The target is a VRR-NUC domain protein: MNLAKIPADIPVFGDVNFRGKCPLETPEQISFLTLLRREFPDLAEIAVHIRNEGKRSKRQGAQQKAEGMNTGASDIVIPCEPPILIELKRRDHTLSSTSNEQLKYLINAQKLGAFACYALGAVGAMEAVRVWHTTKTAR

The starting binder is a nanobody: QVQLVETGGGLVQPGGSLRLSCTASGFSIRNLVMTWYRQAPGKQRELVAVIMPNEANANYTDSVRGRFTISRDNTKNMVYLQMNSLKPEDTAVYYCNVSSSSSWGQGTQVTVSS

Here is the predicted structure of the unmutated complex.
Amino acid sequence: MNLAKIPADIPVFGDVNFRGKCPLETPEQISFLTLLRREFPDLAEIAVHIRNEGKRSKRQGAQQKAEGMNTGASDIVIPCEPPILIELKRRDHTLSSTSNEQLKYLINAQKLGAFACYALGAVGAMEAVRVWHTTKTAR
Amino acid sequence: QVQLVETGGGLVQPGGSLRLSCTASGFSIRNLVMTWYRQAPGKQRELVAVIMPNEANANYTDSVRGRFTISRDNTKNMVYLQMNSLKPEDTAVYYCNVSSSSSWGQGTQVTVSS
Repeated sequence: MNLAKIPADIPVFGDVNFRGKCPLETPEQISFLTLLRREFPDLAEIAVHIRNEGKRSKRQGAQQKAEGMNTGASDIVIPCEPPILIELKRRDHTLSSTSNEQLKYLINAQKLGAFACYALGAVGAMEAVRVWHTTKTAR
Repeated sequence: QVQLVETGGGLVQPGGSLRLSCTASGFSIRNLVMTWYRQAPGKQRELVAVIMPNEANANYTDSVRGRFTISRDNTKNMVYLQMNSLKPEDTAVYYCNVSSSSSWGQGTQVTVSS
């Protein structure tokens, strides 16, 4: 993933210097939800994983767009206050990619008040939630 | 090489002040959440303060709130911790890091003693 393309407004959680073999994004997502249930059960109950993967016909894609599905929506959405939006990536960020559509979505959401970020692995995602929790309560 | 170097520690009397500096090299902190941790002898490393990449938004552990201020200078690739009204309980080695890091610098020793 090209970290230089990410503006300073969009935080990256996790060890950006980690390199090596690590789980794929789907196992990391499962691990994140397990950890979230243990530490923040109320958030886990409302967390939504948005799958934009898989093949779609042009007809299916157009219908989803008309129904309000946005291109590049975040992998994980927690509709708390402020909302948490996480693009989950592998622990070794060099093995992951980010699209311009994903980045634009996070930037636009952050401008509207969301806690929008990239997270490297389940550990990075849990740190994002912990920081959200502590910064929400700060004065 | 990827490195975080902490400086500015020392011996200070109770009620005194110190300013710690953290210099990152080999990577940019521009879009990273940065943290200060501390470790007293025989204790686990604990979080002290956290600062978001591009916001004045920071948070602190309760024992330092109102006395410590974390700040950053992304153009210099640096993070700071201003420590006021120091107490003997603040005696520790202080570390700066990115989140979830498995590697740590040498830290900087802060000793608060009369």

The site spans the target's N-terminal stretch from Leu3 to Asn17, Phe115 on a strand, and a helix bearing Glu127, Val131, Thr134 and Thr135. The nanobody meets it mainly with its three binding loops, CDR1, CDR2 and CDR3. Numbering is sequential along each chain and follows no antibody scheme. Every structure and binding outcome here is a computational prediction, with nothing measured.

Each step makes substitutions in the working design, the best nanobody so far, and is judged against it. Residues belong to the binder unless identified as the target's.

Problem: Does Ser100→Pro, in CDR3, weaken predicted binding?

Solution: Yes, it does. Ser100 rests against the target's Gly14 and Val123, while proline finds no lasting contact. Neighboring Ser99 also loses a hydrogen bond to the target's Gly14 backbone. Proline's rigid ring may restrict how the loop fits, and the starting design stays.

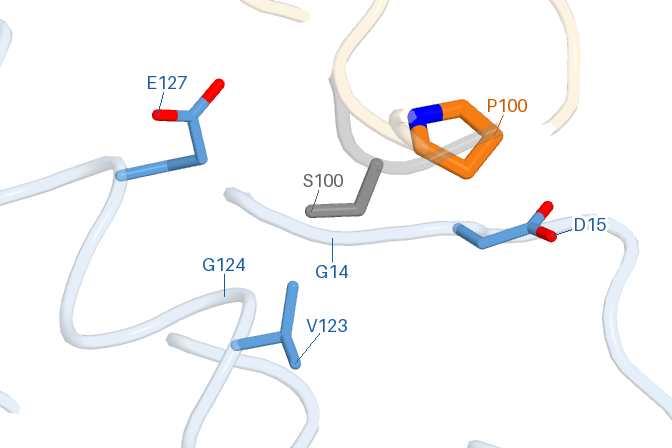
Ser100→Pro near target Gly14 and Val123, with the old side chain gray, the new one orange and target residues blue. Throughout, dashed lines are the polar contacts of just the one model drawn; the text follows the consensus of the predictions, so the two can differ.

Problem: Is the variant with Asn59→Tyr in CDR2 and Ser100→Gly in CDR3 an improvement?

Solution: Yes, a predicted improvement, and it becomes the working design. Asn59 hydrogen-bonds to the backbone of the target's Thr134, whereas tyrosine lies against target Thr135. Gly100 only grazes the surface, but Ser101 and Ser103 now reach the target's Asp15 as Ser99 lets go of it. A broader side chain on the helix and a more flexible CDR3 could both help, though their effects cannot be separated here.

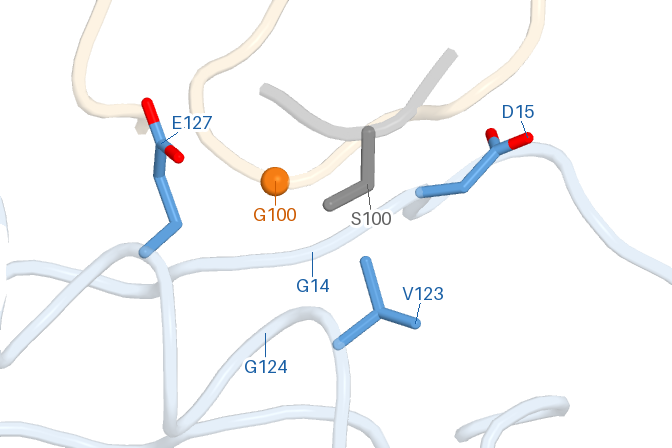
Ser100→Gly beside target Gly14, Asp15, Val123 and Glu127.

Problem: Would Phe27→Glu in CDR1, together with Ser102→Asp, be a step backward?

Solution: Yes, modelled binding worsens, so the pair is dropped. Phe27 leans on the target's Asn17, a contact glutamate does not keep. Ser102 hardly meets the target, but aspartate brings a negative charge close to target Asp15, and Ser103 loses its hydrogen bond there. Lost packing, repulsion or both may be responsible.

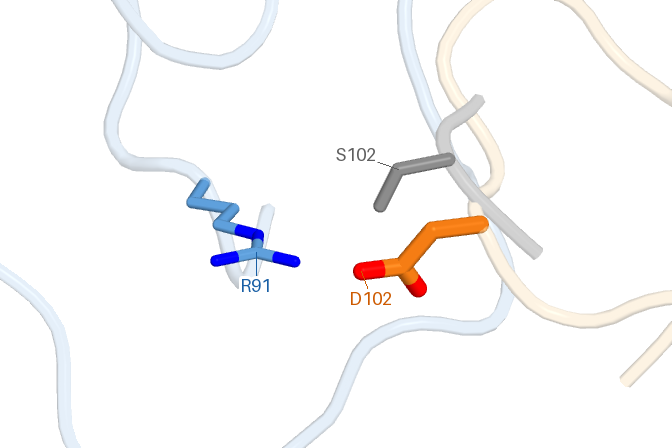
Ser102→Asp with target Arg91.

Problem: Does Val33→Trp, in CDR1, disrupt association with the target?

Solution: Yes, predicted association suffers badly, and valine stays. Val33 nestles against the target's Pro11 and Phe13, while the tryptophan variant cannot be placed reliably. Both side chains are hydrophobic, so the likely trouble is fitting a large double ring into a space suited to valine.

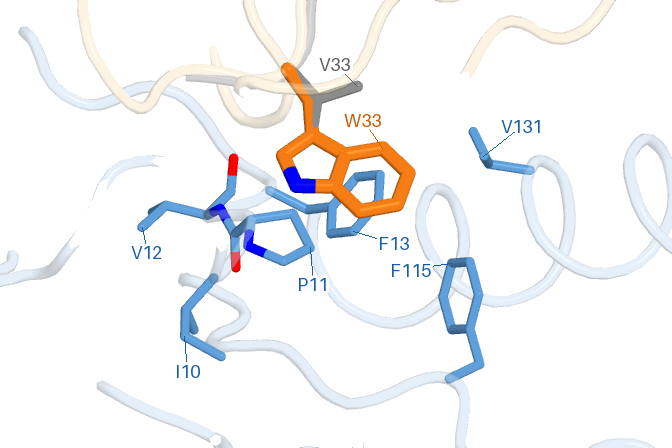
Val33→Trp, overlaid on the earlier design's pose, near target Pro11, Phe13 and Phe115.

Problem: Does Asn31→Ser, also in CDR1, weaken binding?

Solution: Yes, binding is predicted to weaken, and asparagine is retained. Asn31 hydrogen-bonds to the backbone of the target's Leu3, whereas serine merely brushes that residue and others nearby. The longer amide, which can both donate and accept hydrogen bonds, seems better suited to this exposed backbone.

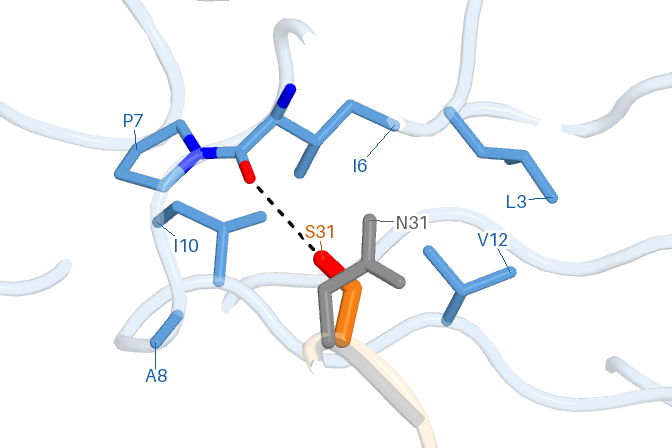
Asn31→Ser among target Leu3, Ile6, Ile10 and Val12.

Problem: Is the Arg30→Ser variant, one position earlier, an improvement?

Solution: No, it is a large predicted step backward and is discarded. Arg30 hydrogen-bonds to the backbone of the target's Ala4, but serine makes no steady contact, and Asn31 loses its bond to target Leu3. Arginine's reach and hydrogen-bond donors probably help secure this part of CDR1. A new bond from Ser102 to the target's Arg91 does not compensate.

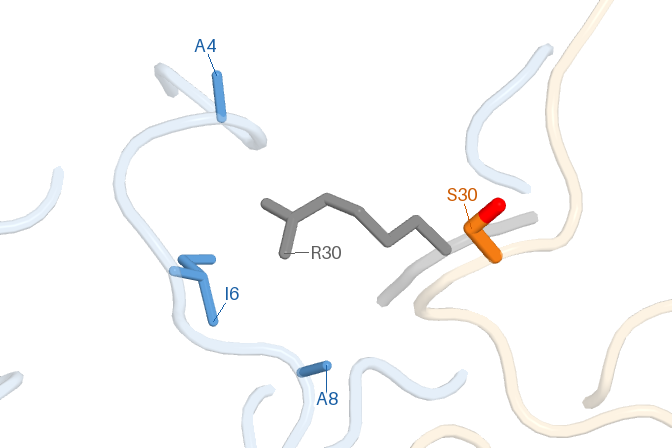
Arg30→Ser near target Ala4, Ile6 and Ala8.

Problem: Would Tyr59→Gln be a step backward for this binder?

Solution: Yes, computed binding worsens, so tyrosine remains. Both residues lie against the target's Thr135, and the contacts alone explain little, although distant Ser103 loses its bond to target Asp15. A flat aromatic ring may cover the helix better than a flexible, polar glutamine.

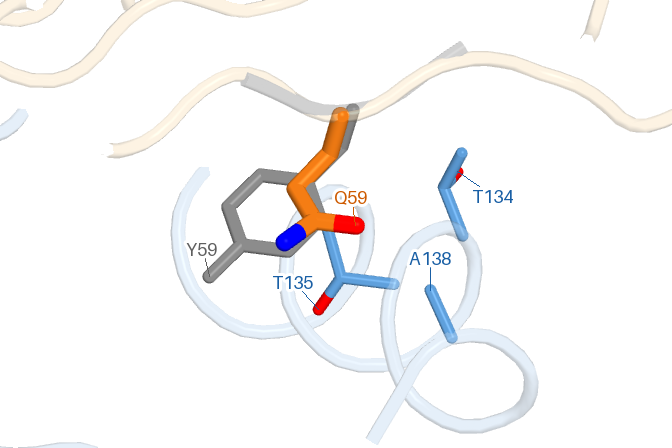
Tyr59→Gln beside target Thr134, Thr135 and Ala138.

Problem: Do Gly100→Asn and Ser103→Lys, both in CDR3, disrupt association?

Solution: Yes, the predicted association is poorer, and neither is kept. Asn100 gains a backbone hydrogen bond and packing at the target's Val123, which glycine only skims. However, Lys103 gives up serine's bond to target Asp15 without forming a salt bridge, and Ser101 loses its packing there. Those losses may outweigh the gain.

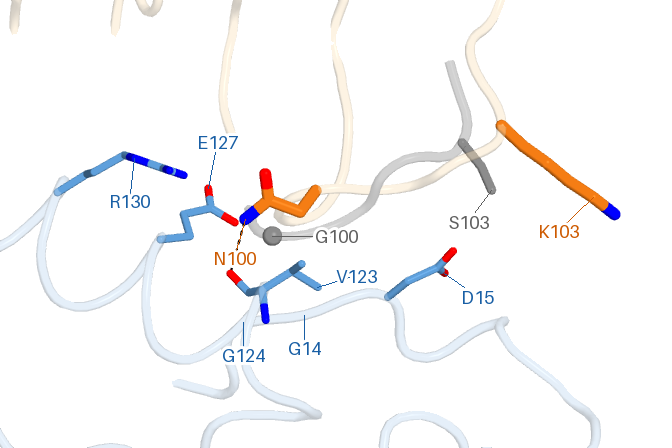
Gly100→Asn and Ser103→Lys with target Asp15, Val123, Glu127 and Arg130.

Problem: Does combining Asn31→Phe with Ser102→Gly weaken binding?

Solution: Yes, predicted binding falls sharply, with no convincing bound arrangement, and the pair is rejected. Phenylalanine's side chain cannot reproduce Asn31's hydrogen bond to the target's Leu3 backbone, while Ser102 has little contact to lose. That points toward position 31, although glycine could also unsettle CDR3.

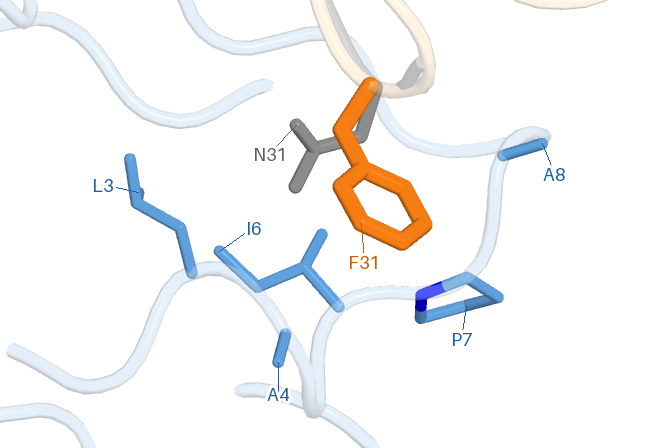
Asn31→Phe near target Leu3, Ala4, Ile6 and Pro7.

Problem: Is the Ser99→Glu variant, in CDR3, an improvement?

Solution: No, it is predicted to be far worse and is set aside. Ser99 touches the target's Phe13, pairs backbone to backbone with target Gly14 and hydrogen-bonds to target Glu127. The glutamate variant has no dependable pose, plausibly because it puts a negative charge between an aromatic ring and another acid.

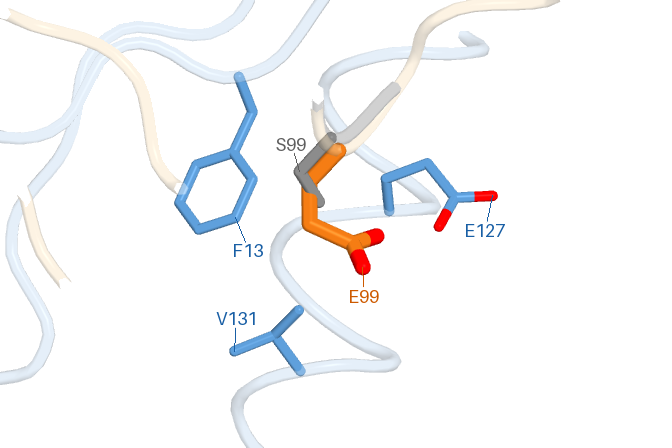
Ser99→Glu beside target Phe13, Glu127 and Val131.

Problem: Would Gly100→Asn with Ser101→Lys be a step backward?

Solution: Yes, modelled binding worsens greatly, and the working design stands. Asn100 again settles against the target's Val123, but Lys101 scarcely reaches target Asp15, which serine both touches and hydrogen-bonds to. Ser99 also loses its backbone pairing with target Gly14. Either substitution could be responsible, but an opposite charge alone does not appear to secure the aspartate.

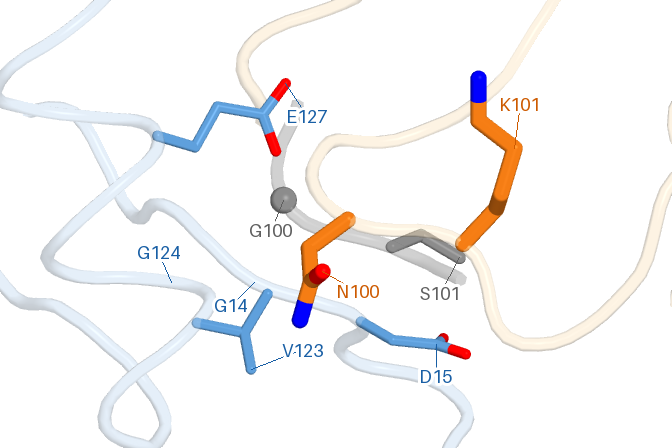
Gly100→Asn and Ser101→Lys near target Gly14, Asp15 and Val123.

Problem: Do Ser101→Thr and Ser102→Asp disrupt association with the target?

Solution: Yes, association is predicted to suffer, so both are dropped. Threonine preserves serine's hydrogen bond and packing with the target's Asp15, while Asp102 has no stable partner. Elsewhere, Val33 slips off target Pro11 and framework Tyr37 loses a bond to target Glu127. Aspartate near an acidic site is a suspect, but the contacts do not settle the cause.

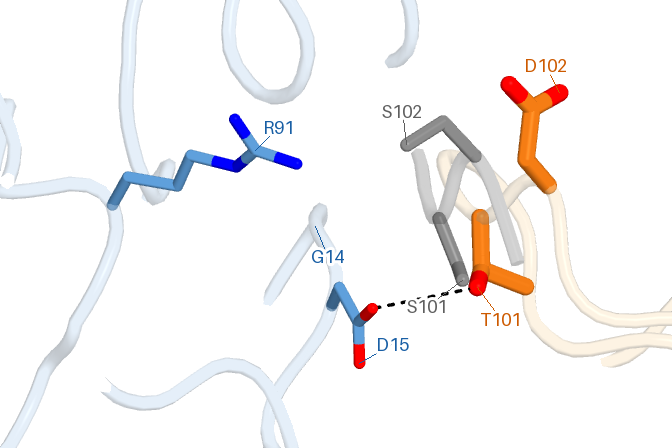
Ser101→Thr and Ser102→Asp with target Gly14, Asp15 and Arg91.

Problem: Does Leu32→Glu in CDR1, together with Ser103→Asn, weaken binding?

Solution: Yes, severely by prediction, and neither is carried forward. Leu32 makes a hydrophobic contact with the target's Val16, and Ser103 bonds to target Asp15. The variant yields no trustworthy complex. Placing a charge against valine is a plausible cost, though asparagine may contribute.

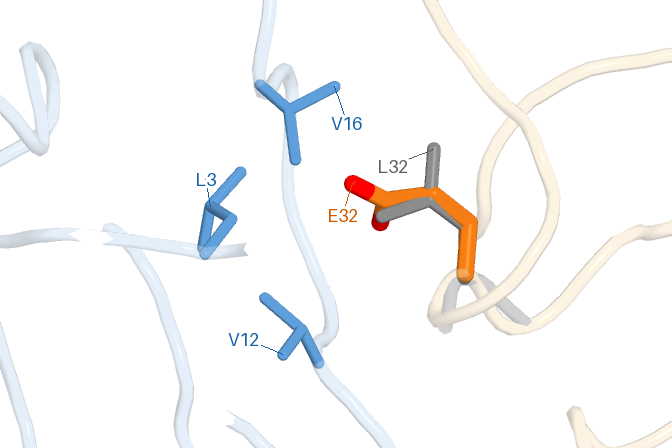
Leu32→Glu, overlaid on the earlier design's pose, near target Leu3, Val12 and Val16.

Problem: Is the variant with Ser99→Val and Ser101→Ile an improvement?

Solution: Yes, predicted binding improves, making this the working design. Val99 gives up serine's hydrogen bonds but fits against the target's Phe13, Glu127 and Val131. Ile101 keeps the packing on target Asp15 without the hydrogen bond. In CDR1, Asn31 switches from the backbone of target Leu3 to that of target Pro7 and Ile10. Better nonpolar packing may repay the lost CDR3 bonds, though neither substitution can be credited alone.

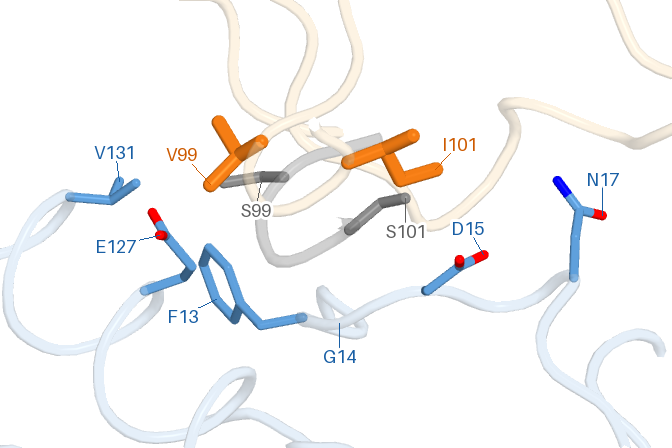
Ser99→Val and Ser101→Ile with target Phe13, Asp15, Glu127 and Val131.

Problem: Would Phe27→Leu be a step backward?

Solution: No, it is a predicted step forward and joins the working design. Leucine only lightly touches the target's Val16 and Asn17, whereas phenylalanine rests on the latter. Neighboring Gly26 gains a backbone hydrogen bond to target Asn17, and Met52 gains contact with target Pro11. A smaller side chain that is still hydrophobic may let CDR1 settle more favorably.

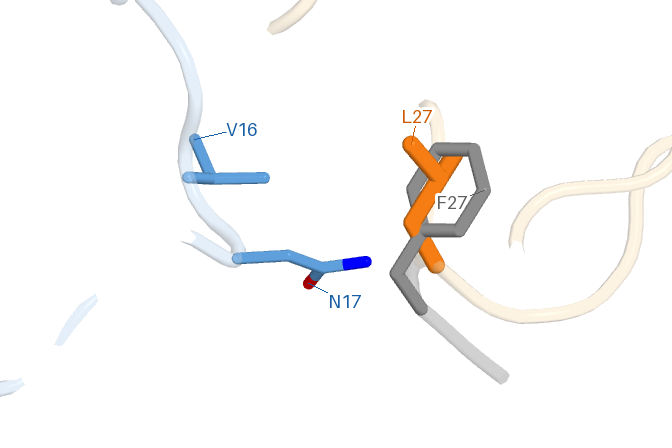
Phe27→Leu beside target Val16 and Asn17.

Problem: Do Ala56→Asp in CDR2 and Val99→Glu disrupt association?

Solution: Yes, predicted association deteriorates greatly, with no reliable pose, and both are discarded. Ala56 has no consistent target contact, but Val99 sits against the target's Phe13 and Val131. Glutamate at 99 has already fared badly alone, so a charge on this nonpolar patch beside target Glu127 is the likelier cause.

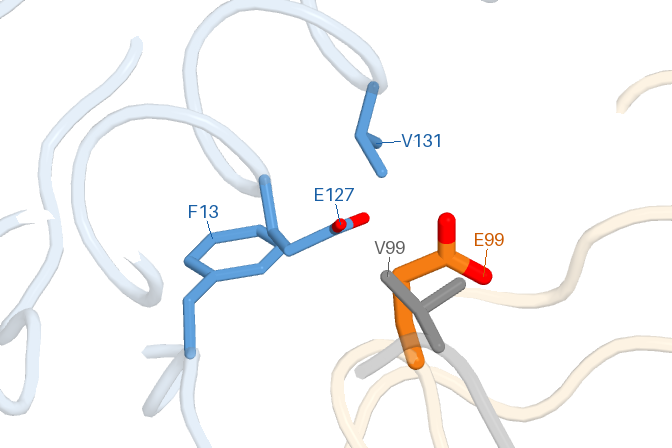
Val99→Glu near target Phe13, Glu127 and Val131.

Problem: Does Pro53→Asn in CDR2, combined with Gly100→Asn, weaken binding?

Solution: Yes, computed binding is much weaker, and the working design is unchanged. Pro53 lies against the target's Pro11, while Gly100 just grazes target Glu127. The variant cannot be positioned with confidence. Losing proline's nonpolar ring and stiffness may matter, but asparagine at 100 also features in other setbacks, leaving the cause open.

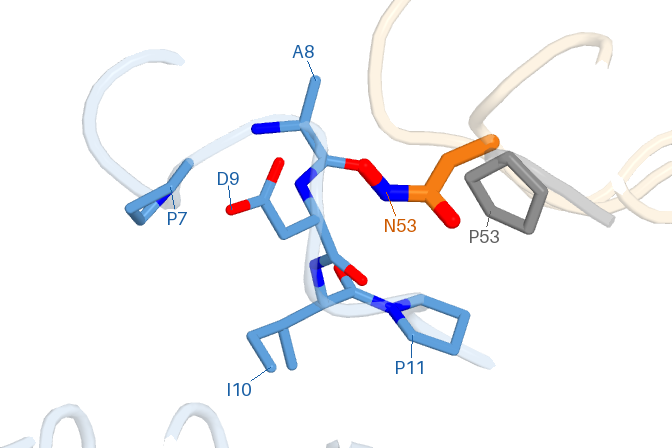
Pro53→Asn beside target Ala8, Asp9 and Pro11.

Problem: Is the variant with Asn31→Lys and, in CDR2, Asn57→Ser an improvement?

Solution: No, it is a major predicted setback, lacking a credible pose, and is not kept. Asn31 now bonds to the backbone of the target's Pro7, Ile10 and Val12, whereas Asn57 only brushes target Arg139. Long, charged lysine probably fits the amide's niche poorly, although this pair does not isolate it.

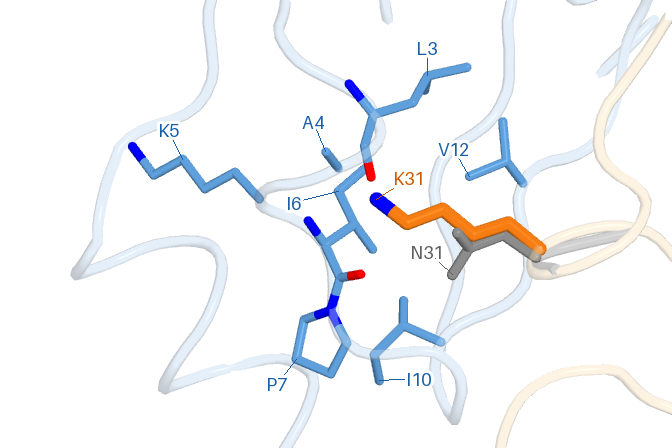
Asn31→Lys, overlaid on the earlier design's pose, among target Pro7, Ile10 and Val12.

The best design overall carries Phe27→Leu, Asn59→Tyr, Ser99→Val, Ser100→Gly and Ser101→Ile. It is predicted to bind far better than the start, with a confidently modelled interface.

Its sequence is: QVQLVETGGGLVQPGGSLRLSCTASGLSIRNLVMTWYRQAPGKQRELVAVIMPNEANAYYTDSVRGRFTISRDNTKNMVYLQMNSLKPEDTAVYYCNVVGISSWGQGTQVTVSS

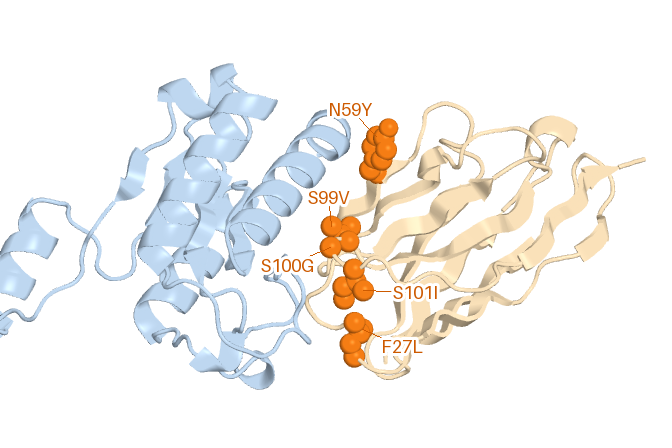
The final complex, with the target pale blue, the binder pale orange and side chains that differ from the start as orange spheres.

What does this target want from a binder? Along its N-terminal backbone, the predictions favor hydrogen-bonding side chains of suitable reach: arginine at 30 and asparagine at 31. Next to these they favor modest hydrophobic residues, with Leu32 on the target's Val16, Val33 on its Phe13, and Met52 and Pro53 on its Pro11. Leucine is preferred to phenylalanine at 27, where the neighboring backbone bonds to target Asn17.

On the target's helix, the predictions favor aromatic Tyr59 across Thr134, Thr135 and Ala138. In CDR3 they favor Val99 against target Phe13 and Val131, flexible Gly100, and Ile101 against target Asp15, though each arrived as part of a pair.

The clearest things to avoid are serine at 30 or 31, tryptophan's bulk at 33, glutamate at 99 and proline at 100. Paired substitutions also caution against acids at 27, 32 and 102, and against counting on lysine to capture the target's Asp15.